# Mutating a minibinder against a Spirosoma DUF7674 domain-containing protein

Target, a DUF7674 domain-containing protein from Spirosoma: MRTTIDQTNLRQLLAEQIPEAAATFKALPGGTSVFVTLHKLCEVTSVLAHQNRFRAVKHCLLAAEDLLLHAEPRISNAVCSVYVFQLSRLLDKRDARAEVIHYLLPKALRAEYRRQITSCLP

Starting binder: MSEEDESDEERRRRRRRRAARFLRRKIRQLERYLRRLEASGDDSPLAQEEKRLVRLYIRQRKERLRRL

Predicted starting complex, target first:
Amino acid sequence: MRTTIDQTNLRQLLAEQIPEAAATFKALPGGTSVFVTLHKLCEVTSVLAHQNRFRAVKHCLLAAEDLLLHAEPRISNAVCSVYVFQLSRLLDKRDARAEVIHYLLPKALRAEYRRQITSCLP
Amino acid sequence: MSEEDESDEERRRRRRRRAARFLRRKIRQLERYLRRLEASGDDSPLAQEEKRLVRLYIRQRKERLRRL
């Protein structure tokens, strides 16, 4: 039976799903909030993308997708309001890196990104 | 009888209004969260970082709202 993803297991799940950043998530203090944890995921994603480590970026995106689909509402809402919101700053660029990240976006994250940007079209 | 009869400008205005409502709602939610963090009295480095980030996210949404 799959364990419900909540604040108590969020850091461990991210460390397991993103081997390239496992130490980063394990190093977060035990009291770290969902908000700060998901902001850290965005920072990790950005750093890996700037290093052109796109297999690792995909691991980050898939972890965020899993949270969006399967985590408790507090966490899934934070994926939208923290992670996708900040990731859109990378996705909105008109460069090759943005194009790769667009290609790698899983389905639910892509839908949320489109929802956020269609509200801002001129 | 179809959305094609509606002008493009009317569709854009409706989307803009929806976006503004969504942004204002999220700003209010973040401001309430920030007030709870401030009221806690927790001045640890972790709490200070969270307050900084919440303020950043509020500012970024206000900037986006202004650009609509």

Every structure here, and every verdict on whether binding rises, falls or holds, is computed rather than measured.

## Trial 1: Leu46→Asn and Arg61→Leu

Binder Leu46 rests against target Pro29 and Thr32, while binder Arg61 lies on target Phe85 and hydrogen-bonds to the Ser81 backbone. The double mutant ranks worse, so the starting binder remains the working design. Asn46 keeps only Pro29, Leu61 keeps only Phe85, and binder Gln60 slips off Phe85. Either the reduced packing or the missing hydrogen bond could be responsible.

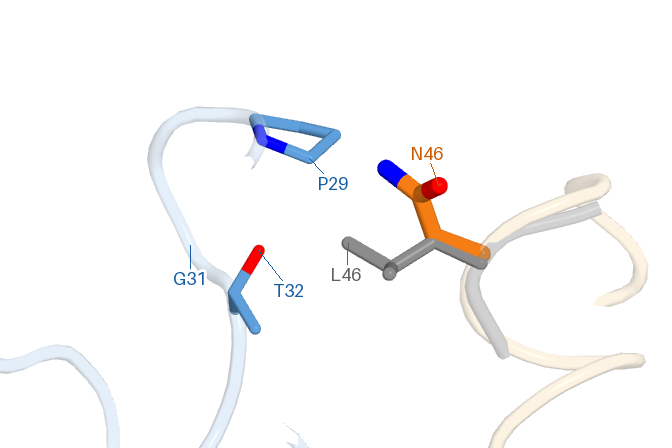
Leu46→Asn near target Pro29, Gly31 and Thr32, with the old side chain gray, the new one orange and target residues blue. These views use one predicted model apiece and draw its polar contacts as dashes; some don't hold up in repeat predictions, and the text doesn't count them.

## Trial 2: Leu46→Tyr and Tyr57→Trp

Leu46 meets the target loop at Pro29 and Thr32. Binder Tyr57 nestles among target Phe35, His39, Val82, Phe85 and Gln86, hydrogen-bonding to His39. Predicted binding is far weaker, and no reliable complex emerges. Tryptophan may be too bulky for that site, although Tyr46 could share the blame.

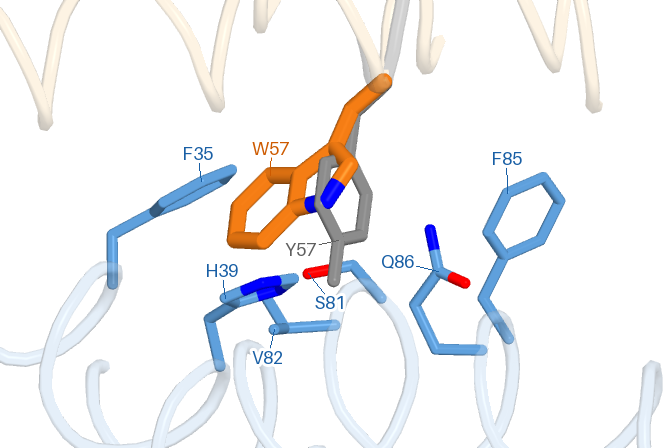
Tyr57→Trp overlaid on the earlier pose, among target Phe35, His39, Val82, Phe85 and Gln86.

## Trial 3: Arg64→Gly

Arg64, in the binder's second helix, only grazes target Gln116 and Cys120. The predicted effect is negative. Gly64 makes no lasting contact and binder Tyr57 loses target Phe85, though binder Arg15 gains target Leu121. Glycine's flexibility probably loosens the helix that presents Tyr57.

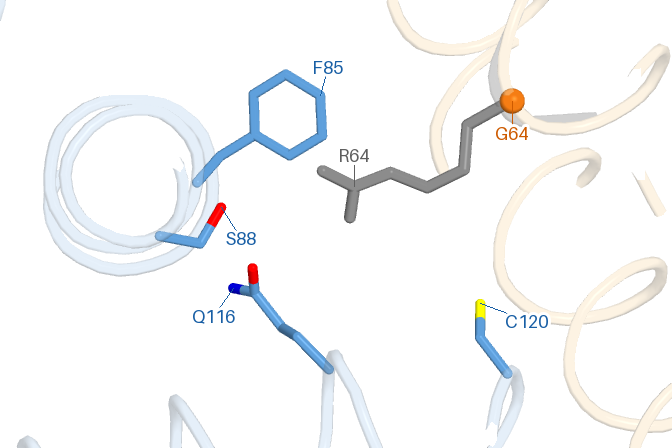
Arg64→Gly near target Phe85, Ser88, Gln116 and Cys120.

## Trial 4: Leu46→Glu and Leu53→Met

Leu46 touches target Pro29 and Thr32, and two turns along the same helix, Leu53 leans on target Phe35 and His39. The pair is predicted to be severely damaging, leaving the binder's placement uncertain. A charge beside the loop or a more flexible chain against the rings might disrupt packing.

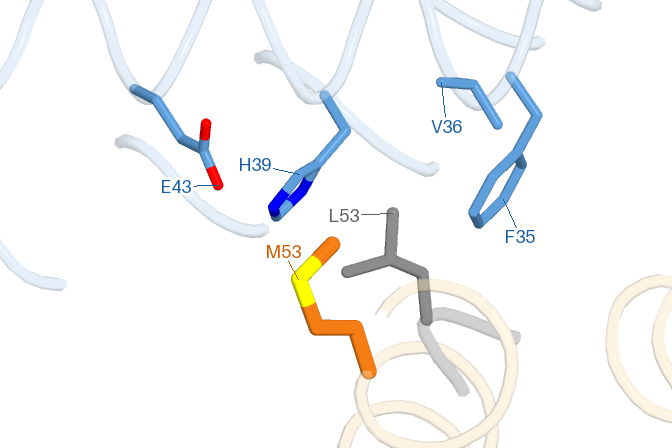
Leu53→Met beside target Phe35, Val36, His39 and Glu43.

## Trial 5: Gln29→Glu and Leu56→Met

Neither Gln29, in the binder's first helix, nor Leu56, in its second, consistently touches the target. This variant ranks better and becomes the working design. Glu29 still has no regular partner, while Met56 brushes target His39 and Gln86. Methionine's reach may help, but such light contacts explain little, and neither mutation is tested alone.

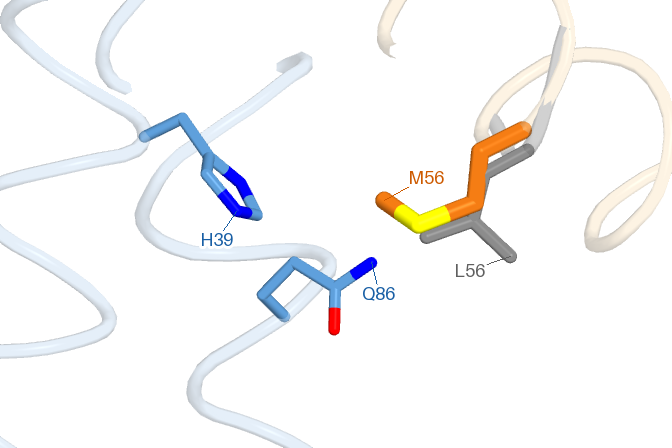
Leu56→Met near target His39 and Gln86.

## Trial 6: Leu53→His and Val54→Leu

In the starting complex, both binder residues touch target Phe35, and Leu53 also meets His39. The mutant ranks far worse than the working design and has no dependable pose. A polar ring at 53, extra bulk at 54, or both may spoil a close hydrophobic fit.

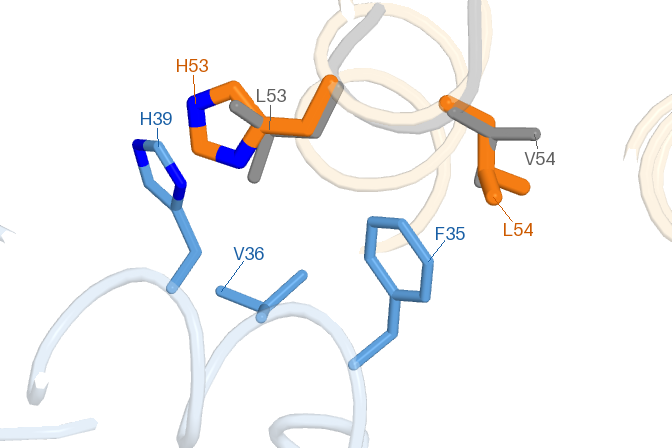
Leu53→His and Val54→Leu overlaid on the earlier pose, with target Phe35, Val36 and His39.

## Trial 7: Leu46→Phe and Glu50→Lys

Binder Leu46 now skims target Gly30, Gly31 and Thr32, while binder Glu50 hydrogen-bonds to target Ser33 and lies against Val36. The predicted effect is strongly negative, with no trustworthy arrangement to inspect. Lysine cannot accept a hydrogen bond as a carboxylate does, a plausible cause, though Phe46 may also crowd the loop.

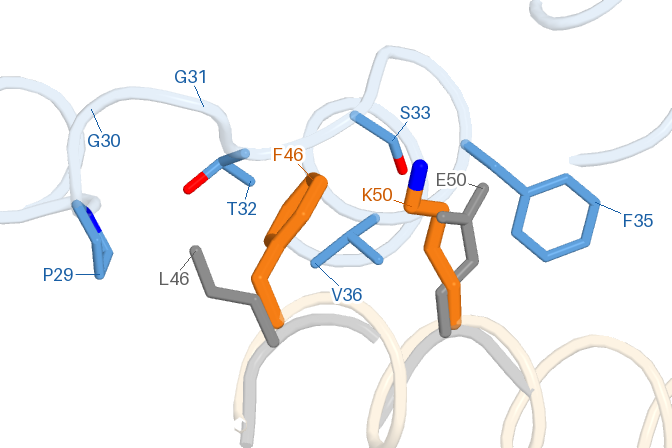
Leu46→Phe and Glu50→Lys overlaid on the earlier pose, near target Gly31, Thr32, Ser33 and Val36.

## Trial 8: Phe22→Met and Tyr33→Gln

On the binder's first helix, Phe22 contacts target Arg115 and Tyr33 contacts target Phe35. Predicted binding is stronger, and both mutations are carried forward. The new residues only graze those partners, but binder Leu30 now settles against Phe35. Removing the bulky rings perhaps lets this helix sit more comfortably.

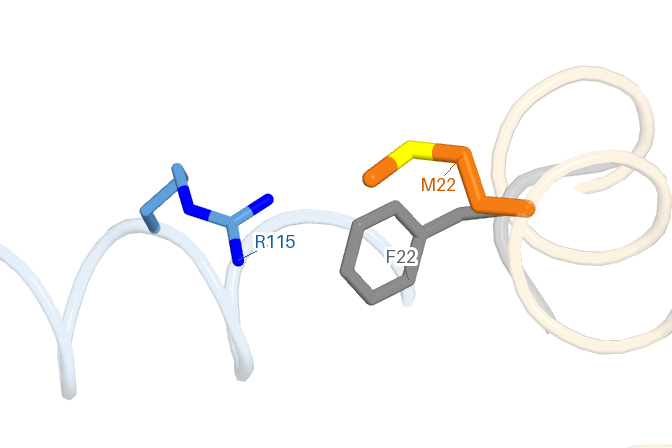
Phe22→Met beside target Arg115.

## Trial 9: Arg15→Leu and Leu53→Phe

Binder Arg15 hydrogen-bonds to the backbone of target Leu121, and binder Leu53 presses on target His39. Together the mutations rank far worse, and the binder cannot be placed with confidence. Leucine's side chain cannot make that bond, and phenylalanine may overfill the space at 53.

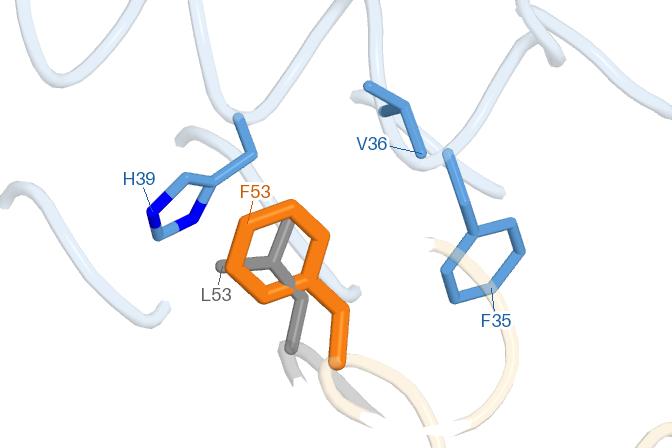
Leu53→Phe beside target Phe35, Val36 and His39.

## Trial 10: Gln60→Leu

Binder Gln60 touches target Phe85 and Arg89 and hydrogen-bonds to Gln86. The mutation is predicted to be tolerated, ranking about the same, and is not kept. Leu60 retains only Phe85, while binder Gln33 and Leu46 gain packing against target Phe35 and Pro29, respectively. These gains may offset the losses, or the hydrogen bond may be worth little.

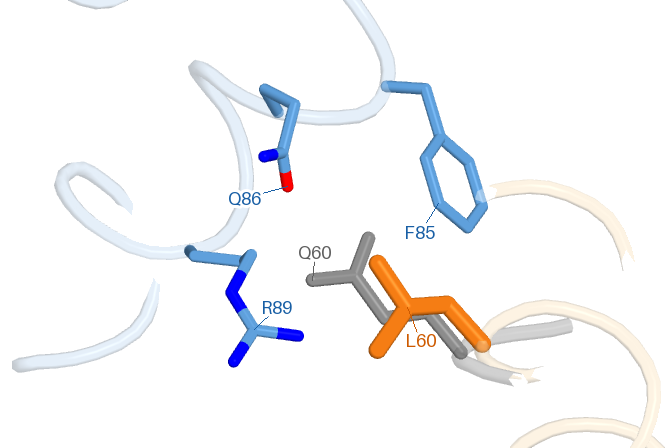
Gln60→Leu near target Phe85, Gln86 and Arg89.

## Trial 11: Glu50→Ile

Binder Glu50, which bonds to target Ser33 and touches Val36, now changes alone. Predicted binding becomes much weaker, and no convincing complex forms. Isoleucine offers packing but no side-chain hydrogen bond. Taken with the lysine variant, this suggests that Ser33 needs an acceptor opposite it.

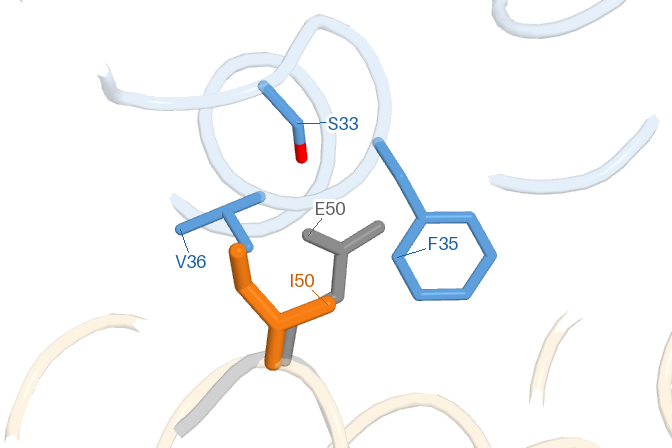
Glu50→Ile overlaid on the earlier pose, with target Ser33, Phe35 and Val36.

## Trial 12: Tyr57→Arg

Binder Tyr57 still spans target Phe35, His39, Val82, Phe85 and Gln86, with its hydrogen bond to His39. Arginine is predicted to be highly damaging, and its contacts are uncertain. A flexible, charged chain probably cannot replace a flat ring in this largely nonpolar site. The tryptophan variant hints that size and shape matter too.

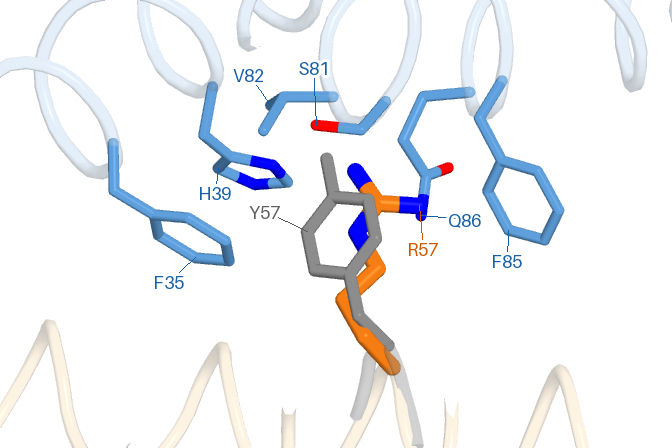
Tyr57→Arg overlaid on the earlier pose, among target Phe35, His39, Val82, Phe85 and Gln86.

## Trial 13: Arg15→Gln and Leu46→Arg

Binder Arg15 bonds to the target's Leu121 backbone, and binder Leu46 sits against target Gly31 and Thr32. The combination ranks worse. Gln15 merely brushes target Ser119 and Leu121, while Arg46 trades its packing for a hydrogen bond to the backbone of target Gly30. That new bond apparently does not cover the losses.

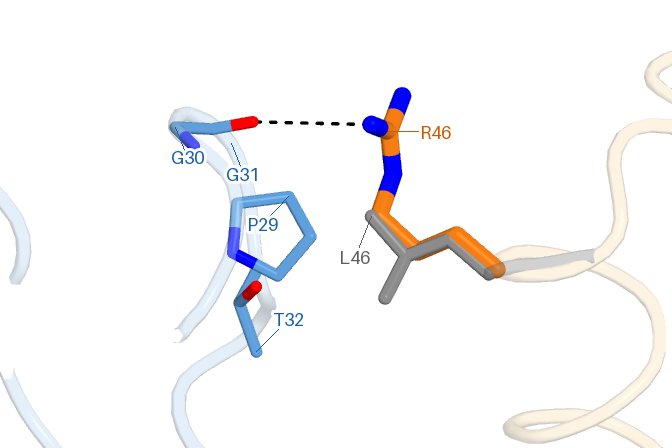
Leu46→Arg beside target Pro29, Gly30, Gly31 and Thr32.

## Trial 14: Arg61→Tyr

Binder Arg61 lies along target Phe85 and donates a hydrogen bond to the Ser81 backbone. The predicted effect is positive, so Tyr61 joins the working design. It keeps both interactions, and binder Tyr57 gains a hydrogen bond to target Gln86. A rigid ring tipped with a hydroxyl likely does both jobs with less flexibility, whereas the earlier leucine could only pack.

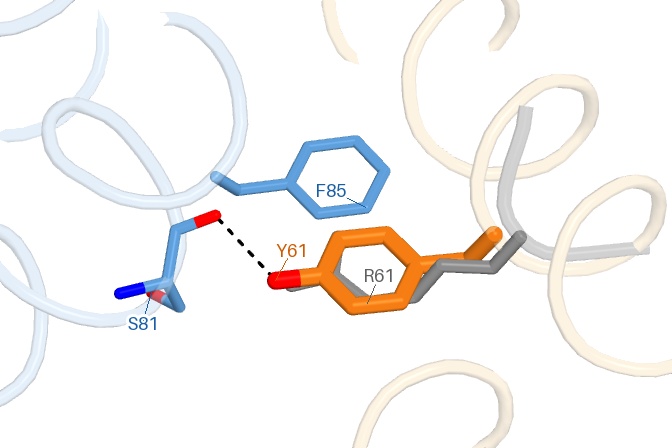
Arg61→Tyr beside target Ser81 and Phe85.

## Trial 15: Arg15→Gln and Leu53→Asn

Binder Arg15 now bonds to the backbone of target Leu121 and Pro122, while binder Leu53 contacts target Phe35, Val36 and His39. Predicted binding is far weaker, without a credible pose. Gln15 accompanied a milder loss in trial 13, which casts suspicion on the polar Asn53, although the backgrounds differ.

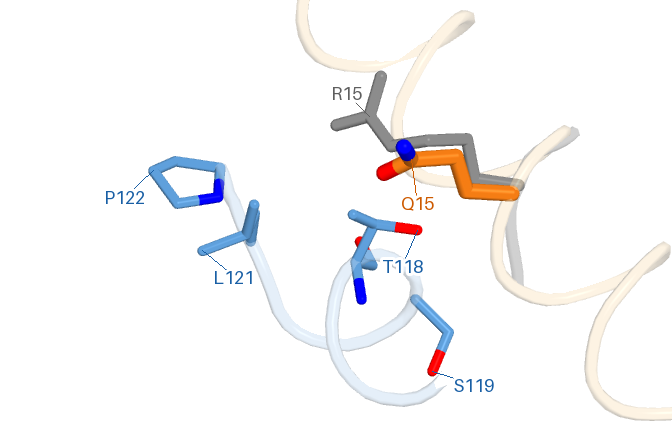
Arg15→Gln overlaid on the earlier pose, near target Thr118, Ser119, Leu121 and Pro122.

## Trial 16: Glu6→Met and Arg18→Ile

Glu6 and Arg18, in the binder's first helix, have no persistent target partners. The predicted effect is roughly neutral, and the working design stays unchanged. Neither replacement engages the target, which probably explains the indifference.

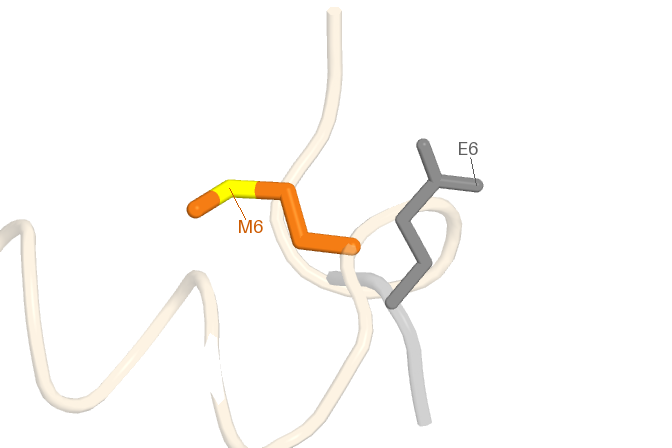
Glu6→Met, with no target residue close enough to draw.

## The resulting design

The best design overall carries Phe22→Met, Gln29→Glu, Tyr33→Gln, Leu56→Met and Arg61→Tyr. It ranks far better than the start, and its interface is predicted with confidence.

Final binder: MSEEDESDEERRRRRRRRAARMLRRKIRELERQLRRLEASGDDSPLAQEEKRLVRMYIRQYKERLRRL

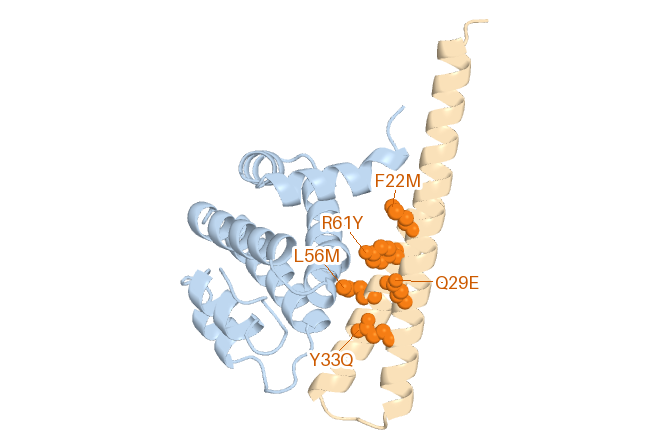
The final complex, with the target pale blue, the binder pale orange and side chains that differ from the start as orange spheres.

## What this target wants from a binder

The predictions favor an interface carried by the binder's second helix. Tyrosine suits position 57, packing among target Phe35, Val82 and Phe85 while bonding to His39 and Gln86. Position 53 favors leucine against target Phe35, Val36 and His39, and position 50 a glutamate facing target Ser33. At 61, the preferred side chain both covers target Phe85 and bonds to the Ser81 backbone, with tyrosine ahead of arginine.

At the edges, the models support keeping binder Leu46 against the target loop and binder Arg15 against the target's C-terminal backbone, though neither is mutated alone. Binder Glu63 ends up in a salt bridge with target Arg89, whose value is untested. Binder positions 6, 18 and 60 appear more forgiving, and 22 and 33 need not be aromatic.

The predictions argue against isoleucine at 50, arginine at 57 and glycine at 64. They also discourage replacing Leu53, since every variant that does so, always alongside another mutation, ranks far worse.